The target is a polymerase beta nucleotidyltransferase domain-containing protein.

Target sequence: MDQVLMQIKEIAARYPLDKIILFGSRARGDYQETSDYDLAVFGEDISVGRKSQFALEVEEIRTLHKIDIIWVDDRVNEKLKANITREGVVIYESVRPKA

Starting binder sequence: DDPLTAVEDSEEYRAANEIFARELARAMKPKGVDEERARRILRVLRRQFAGASDEEFIEAVSEVGSRLYGASPGEAREFAEIALAFRNQVRAIQ

The predicted pose of the binder on its target:
Amino acid sequence: MDQVLMQIKEIAARYPLDKIILFGSRARGDYQETSDYDLAVFGEDISVGRKSQFALEVEEIRTLHKIDIIWVDDRVNEKLKANITREGVVIYESVRPKA
Amino acid sequence: DDPLTAVEDSEEYRAANEIFARELARAMKPKGVDEERARRILRVLRRQFAGASDEEFIEAVSEVGSRLYGASPGEAREFAEIALAFRNQVRAIQ
């Protein structure tokens, strides 16, 4: 199990997130040892302050890698959404029942 | 290609990041924020609040300082002002 991804999942469980999708080179398998982690994070009604708290906790993970977070909403361009759909790997998903 | 993150490769960004991180670490020393942590904090806050007005930035980032780092009201305001000054200096980079 990837230790960075494990820690991301532990952090995510403390926030009202819907899911996190790993995408980019690590999801495609064409990455190098220094490649970033590219995370698409989904969640409705999350304040900018809470998003920042999550991002700062993720930044506290002890790693040499950059961890890039993109918050996916209606304004994210269609090309990026297509990449996430085509190559993404769900690494965290909330167990919340739908209403 | 994203202008928000592309500037991070510039010498001007790196110099500003070092200067403001030193100030942030000094201001937040009792909270265990060293210069390396300060550089990362400034980067994250700039990215997350890129679209915020100065007033919105100060209010939200002061709360981050208080809630995540246990800063007193005065420390939280100084934290937010240092982070805002960094964002504004980076915005001035062409």
């Amino acid at each position: 199990m990837d230790q960075v991804l494990m820690q991301i999942k532990e952090i995510a469980a403390r926030y009202p997130l819907d899911k996190i999708i790993l995408f980019g080179s690590r999801a495609r398998g064409d990455y190098q040892e220094t490649s970033d982690y590219d995370l698409a994070v989904f969640g409705e009604d999350i304040s900018v302050g809470r998003k920042s708290q999550f991002a700062l906790e993720v930044e506290e993970i002890r790693t040499l890698h950059k961890i890039d977070i993109i918050w996916v909403d209606d304004r994210v361009n269609e090309k990026l959404k297509a990449n996430i759909t085509r190559e993404g790997v769900v690494i965290y998903e909330s167990v919340r029942p739908k209403a | 290609d994203d202008p928000l993150t592309a500037v991070e490769d510039s010498e001007e960004y790196r110099a500003a990041n070092e200067i403001f991180a030193r100030e942030l670490a000094r201001a937040m020393k009792p909270k265990g924020v060293d210069e390396e942590r300060a550089r990362r904090i400034l980067r994250v806050l700039r990215r997350q609040f890129a679209g915020a007005s100065d007033e919105e930035f100060i209010e939200a980032v002061s709360e981050v300082g208080s809630r995540l780092y246990g800063a007193s009201p005065g420390e939280a305001r100084e934290f937010a002002e240092i982070a805002l000054a960094f964002r504004n200096q980076v915005r001035a980079i062409q």

Every structure and binding outcome here is a prediction, with no experimental measurement behind it.

The first design puts Arg40Ala and Arg43Met into the starting binder, our initial reference, and predicted affinity decreases. On binder helix 3, Arg40 lies against target Glu59 and forms a salt bridge with it, while Arg43 only grazes target Lys66. The variant cannot be placed reliably on the target. Removing positive charge near an acidic residue is a plausible cause, though the two mutations cannot be separated.

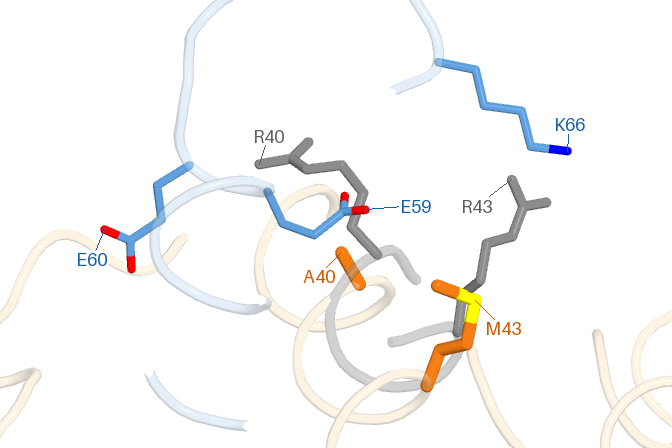
Arg40Ala and Arg43Met near target Glu59, Glu60 and Lys66, with old side chains gray, new ones orange and target residues blue. The close-ups each come from a single predicted structure, whose polar contacts are dashed; a bond that most other predictions lack is treated as absent in the text.

Arg47Tyr with Leu68Glu is disfavored by the calculation. In the reference, binder Arg47 pairs with target Asp68, and Leu68 on binder helix 4 rests on target Gln53 and Leu56. No dependable binding mode emerges, perhaps because tyrosine cannot keep the salt bridge, or because glutamate is a poor neighbor for a leucine.

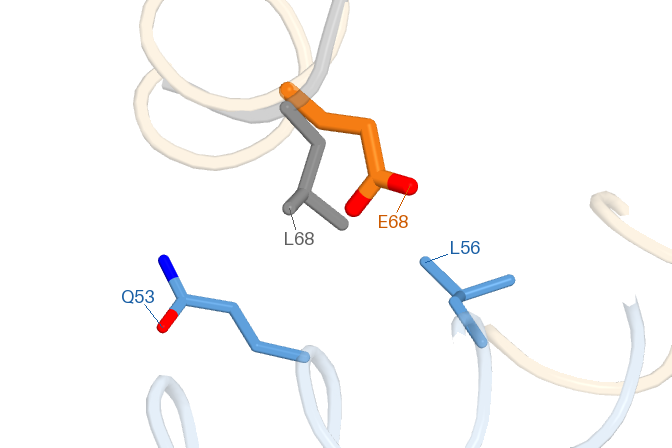
Leu68Glu beside target Gln53 and Leu56, with the variant overlaid on the reference pose.

With Ala60Leu alone, predicted affinity decreases. Ala60, on binder helix 4, has no consistent target contact, and the variant's placement is uncertain, so the contacts do not explain this result.

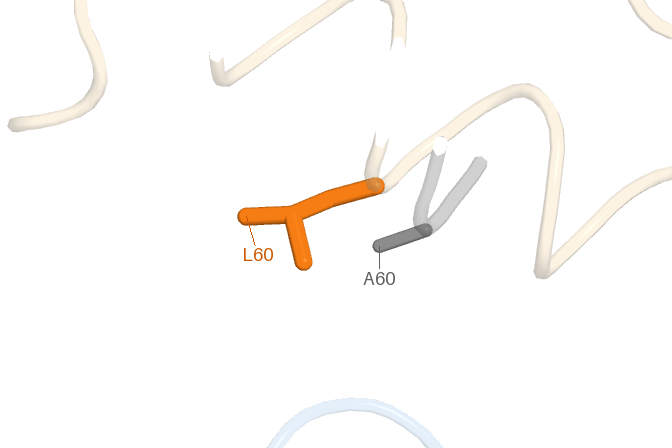
Ala60Leu, with no target residue near enough to draw.

Next come Gln48Ala and Phe49Arg, which the calculation disfavors. Binder Gln48 touches target Ala55 and hydrogen bonds to target Trp71, while binder Phe49 covers target Val48. Alanine cannot make that bond, and arginine brings charge to a nonpolar contact; either could explain why no convincing complex is modelled.

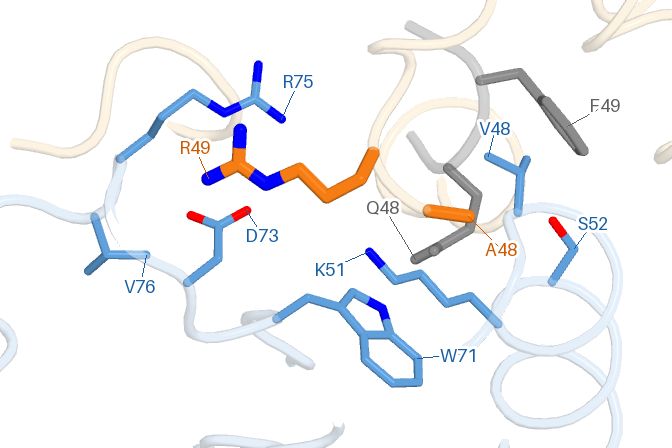
Gln48Ala and Phe49Arg with nearby target residues, including Val48, Lys51, Ser52 and Trp71.

Combining Asp1Ser and Arg67Glu increases predicted affinity greatly, and this design becomes the reference. Binder residue 1 has no regular target contact before or after. Neither does Arg67 on binder helix 4, but its replacement brushes target Ser47, Gly49 and Arg50. Binder Gln48 also trades target Ala55 and Trp71 for a hydrogen bond to target Ser52, against which binder Val64 now settles. A carboxylate should suit the start of a target helix and a nearby arginine, although this pair alone cannot assign the credit.

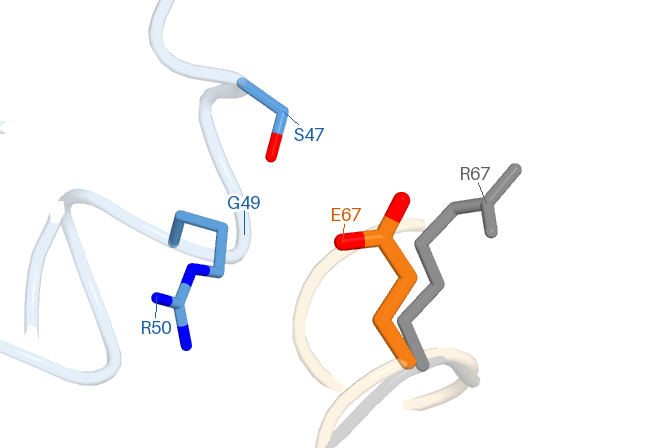
Arg67Glu near target Ser47, Gly49 and Arg50, with the old binder overlaid on the new pose.

Against this reference, Arg40Glu plus Glu67Val is strongly disfavored by the calculation. Binder Arg40 leans on target Glu59, so reversing its charge would bring two acids together. Valine at binder position 67 offers nothing polar to target Ser47, Gly49 and Arg50. Either change may be why the variant has no well-defined placement.

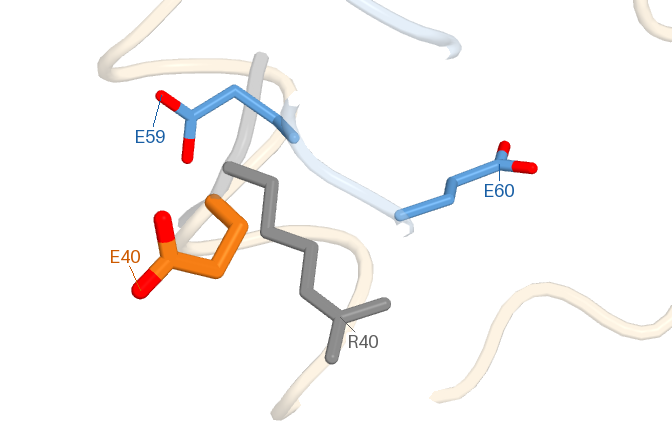
Arg40Glu beside target Glu59 and Glu60.

When Glu8Asp and Arg47Glu go in together, predicted affinity decreases sharply. Binder Arg47, whose salt bridge in this reference is with target Glu59, loses its contact on becoming glutamate, and binder residue 8 loses a faint touch on target Lys66. The binder shifts: its Gln48 gives up the bond to target Ser52 and returns to target Ala55 and Trp71, while its Phe49 meets that serine. Repulsion from target Glu59 is a likely contributor.

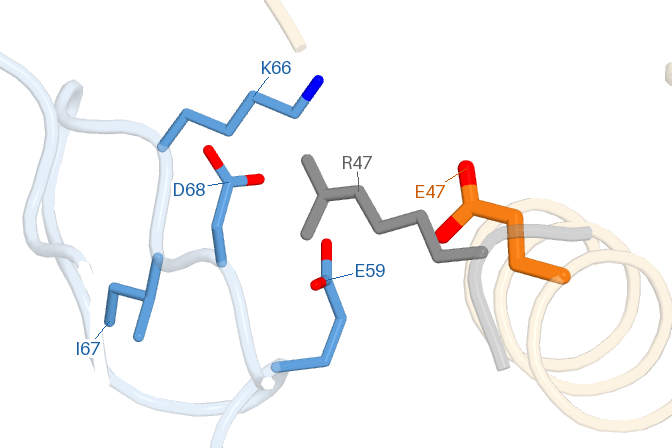
Arg47Glu with target Glu59, Lys66, Ile67 and Asp68.

Ala60Leu, now made alongside the retained Ser1 and Glu67, is favored by the calculation and joins the reference. Both alanine and leucine only skim target Val48, so the contacts give no clear reason. Since the same mutation is disfavored in the starting binder, its effect appears to depend on the surrounding sequence or pose.

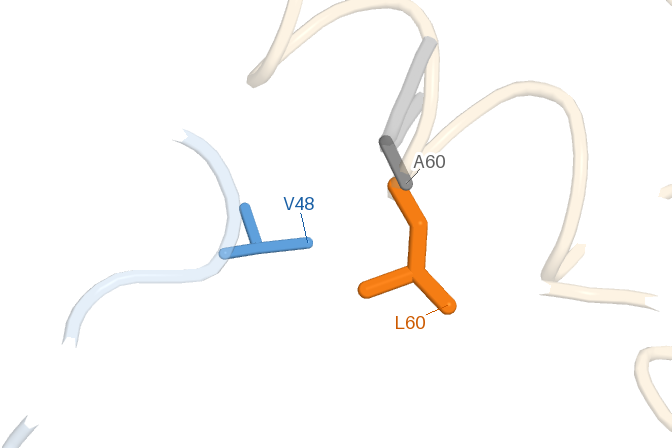
Ala60Leu beside target Val48.

The single mutation Glu67Asn brings a large decrease in predicted affinity. In the current reference, binder Glu67 sits against target Gly49 and hydrogen bonds to both its backbone and target Ser47. With asparagine, no trustworthy pose is found. This isolates the importance of binder position 67 and suggests that a shorter, neutral side chain lacks the reach or charge to cap the target helix.

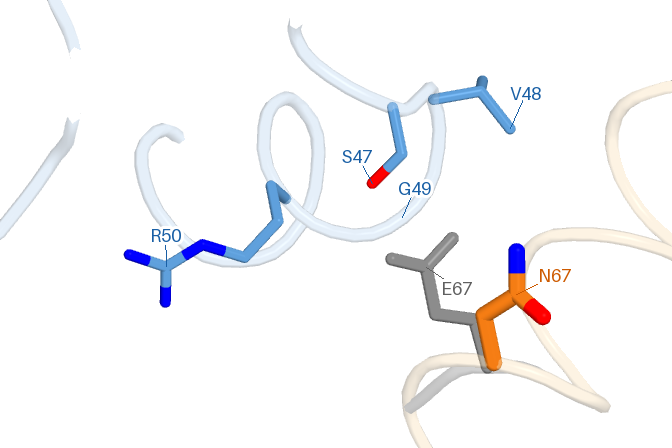
Glu67Asn near target Ser47, Val48, Gly49 and Arg50, with the variant overlaid on the reference pose.

A design carrying Arg47Tyr and Gln48Thr is heavily disfavored by the calculation. Binder residue 47 exchanges its salt bridge to target Glu59 for packing against target Ala55 and Ile69. Binder residue 48 drops its hydrogen bond to target Ser52 and lies against target Lys51 and Trp71, and binder Val44 loses target Glu59. There are gains too, as binder Thr5 bonds to target Asp68 and binder Glu8 pairs with target Lys66, but these apparently cannot replace what helix 3 gives up.

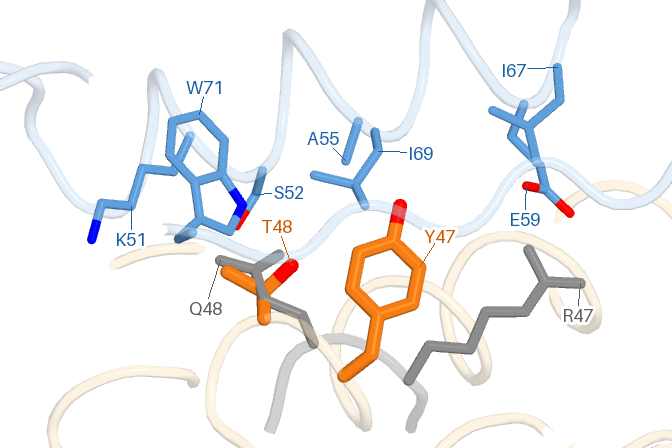
Arg47Tyr and Gln48Thr among target Lys51, Ser52, Ala55, Glu59, Ile67, Ile69 and Trp71.

Shortening one side chain through Glu63Asp decreases predicted affinity. Glu63 on binder helix 4 lies against target Val48, a contact aspartate does not maintain. As the charge is unchanged, the missing methylene probably matters, and a new hydrogen bond from binder Arg47 to the backbone of target Ile67 does not compensate.

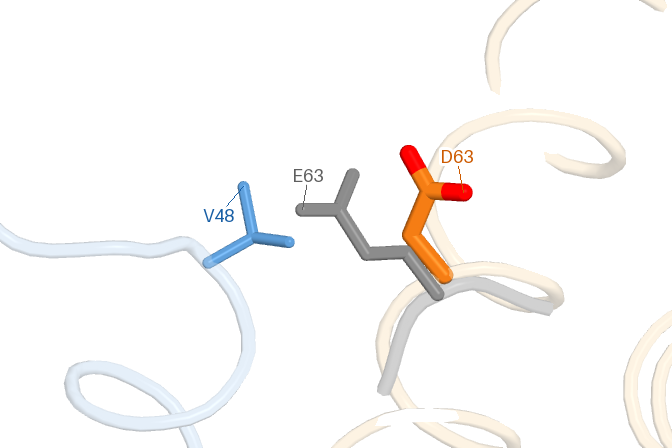
Glu63Asp beside target Val48.

For Thr5Asp with Leu45Asp, predicted affinity decreases. Thr5 on binder helix 1 has a backbone hydrogen bond to target Lys66 that disappears in the variant. Binder residue 45 goes from grazing target Ser52 to hydrogen bonding with it. Salt bridges appear from binder Glu8 to target Lys66 and from binder Arg43 to target Asp68, but binder Arg47 loses its bridge to target Glu59, and binder Gln48 its packing against target Ser52. The losses seem to outweigh the new polar contacts.

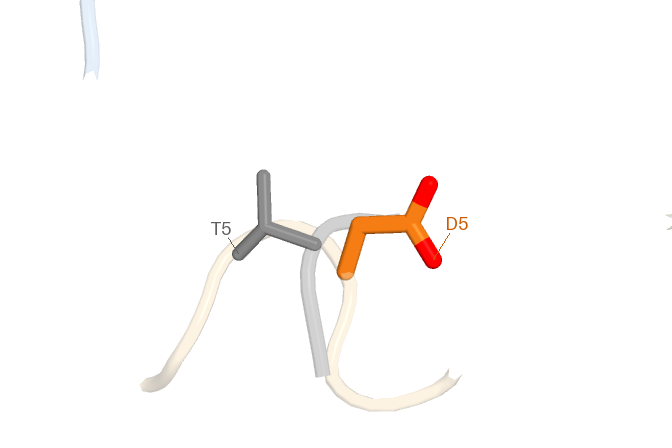
Thr5Asp, with the old binder overlaid on the new pose and no target residue close enough to show.

Asp9Leu and Glu63Gly together are strongly disfavored by the calculation. The salt bridge from binder Asp9 to target Lys66 gives way to a marginal leucine contact, and binder positions 63 and 64 both lose their packing against target Val48. Glycine may also loosen helix 4. Two separate patches suffer, and their shares of the loss are unknown.

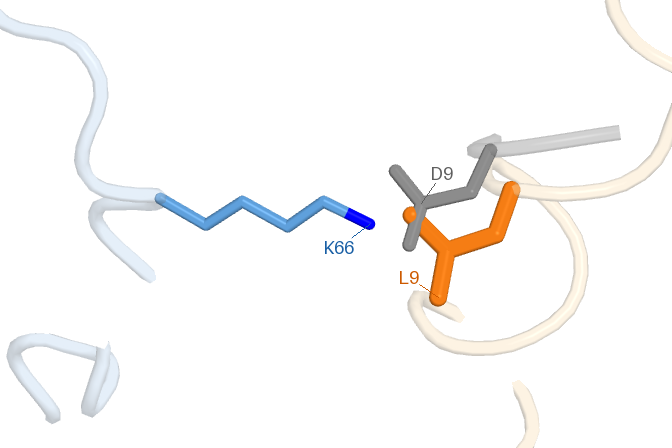
Asp9Leu beside target Lys66.

With Asp2Ser and Ala6Thr, predicted affinity increases, and both are carried into the reference. Asp2, in the binder's N-terminal loop, sits close to the like-charged target Asp68, whereas the neutral serine lightly touches target Asp36 and Asp68. Binder residue 6 just reaches target Lys66 as either alanine or threonine. Relief of repulsion is the simplest reading, but neither mutation is tested alone.

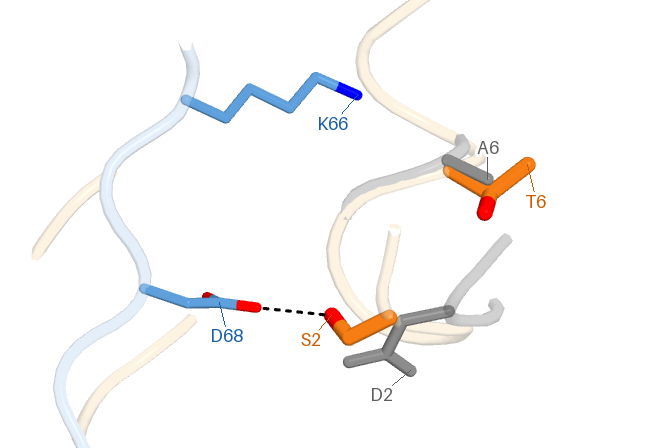
Asp2Ser and Ala6Thr near target Lys66 and Asp68.

Introducing Gln48Arg and Glu67Arg decreases predicted affinity steeply. In the reference, binder Gln48 hydrogen bonds to target Ser52, and binder Glu67 to target Ser47 and the Gly49 backbone. The variant finds no reliable position. Arginine is bulkier and donates rather than accepts side-chain hydrogen bonds, so it may fit poorly at either site.

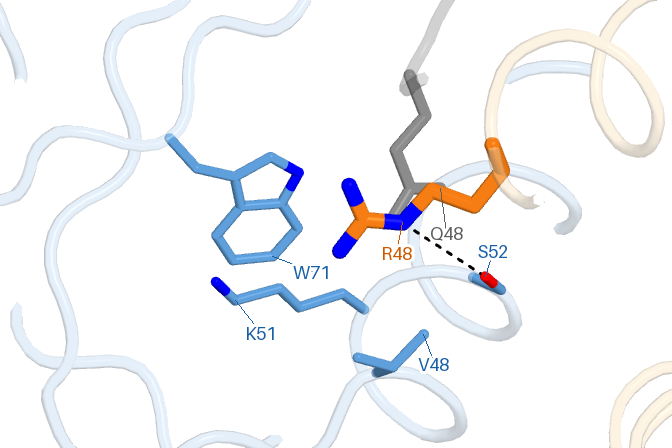
Gln48Arg with target Val48, Lys51, Ser52 and Trp71.

Arg26Lys with Ala85Gly leaves predicted affinity essentially unchanged, so the reference stays. These positions, on binder helices 2 and 5, have no persistent target contact before or after, which fits the neutral result.

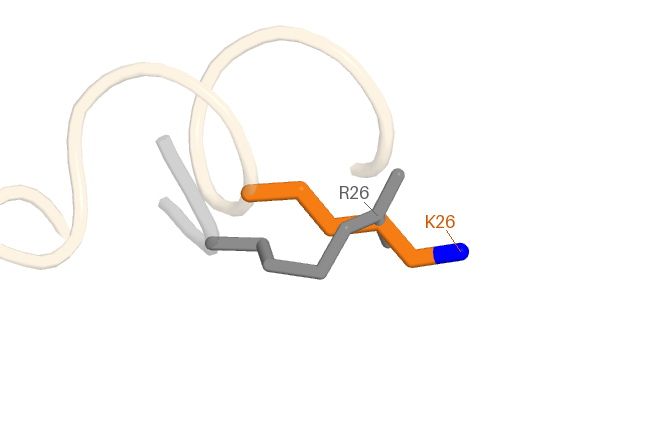
Arg26Lys, with no target residue within drawing range.

Glu8Trp is disfavored by the calculation. Glu8 on binder helix 1 makes only glancing contact with target Lys66, and tryptophan finds no stable partner. Binder Thr5 loses its backbone hydrogen bond to that lysine, and binder Arg43 its packing against target Glu59, suggesting that the large ring disturbs its neighbors.

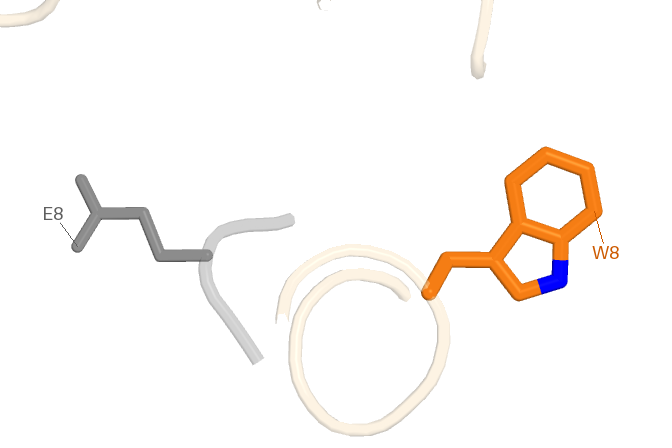
Glu8Trp, with the old binder overlaid on the new pose and no target residue near enough to draw.

The best design overall carries Asp1Ser, Asp2Ser, Ala6Thr, Ala60Leu and Arg67Glu. The calculation strongly favors it over the starting binder and models its interface with confidence.

Final binder sequence: SSPLTTVEDSEEYRAANEIFARELARAMKPKGVDEERARRILRVLRRQFAGASDEEFIELVSEVGSELYGASPGEAREFAEIALAFRNQVRAIQ

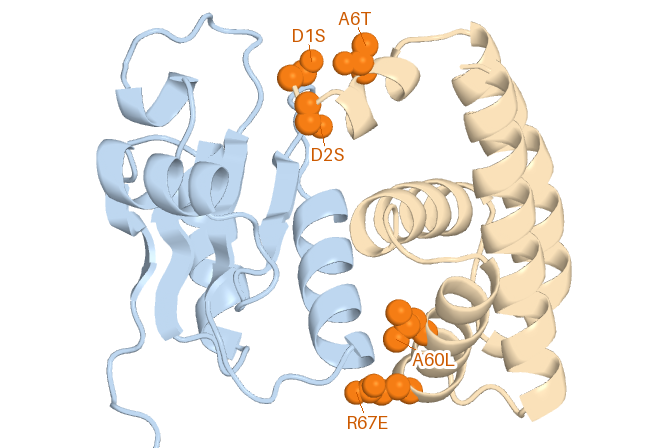
The whole final complex, with the target pale blue, the binder pale orange and side chains that differ from the start as orange spheres.

Against this target, the predictions favor glutamate at binder position 67, hydrogen bonded to target Ser47 and the backbone of target Gly49, and glutamine at binder position 48, bonded to target Ser52. Binder Ile41, Val44, Phe49, Val64 and Leu68 supply nonpolar packing along the target helix that bears Val48, Ala55 and Leu56, and binder position 63 does best with glutamate's reach. Arginines at binder positions 40, 43 and 47 suit the acidic patch around target Glu59. Binder Thr5 and Asp9 hold target Lys66, and a neutral binder residue 2 appears preferable near target Asp68. Many of these preferences come from paired mutations or modelled contacts alone, so those at binder positions 63 and 67 have the most direct support.

The predictions argue against acids facing target Glu59 or Asp68, charges in the nonpolar contacts, shorter side chains at binder positions 63 and 67, and a bulky ring at binder position 8.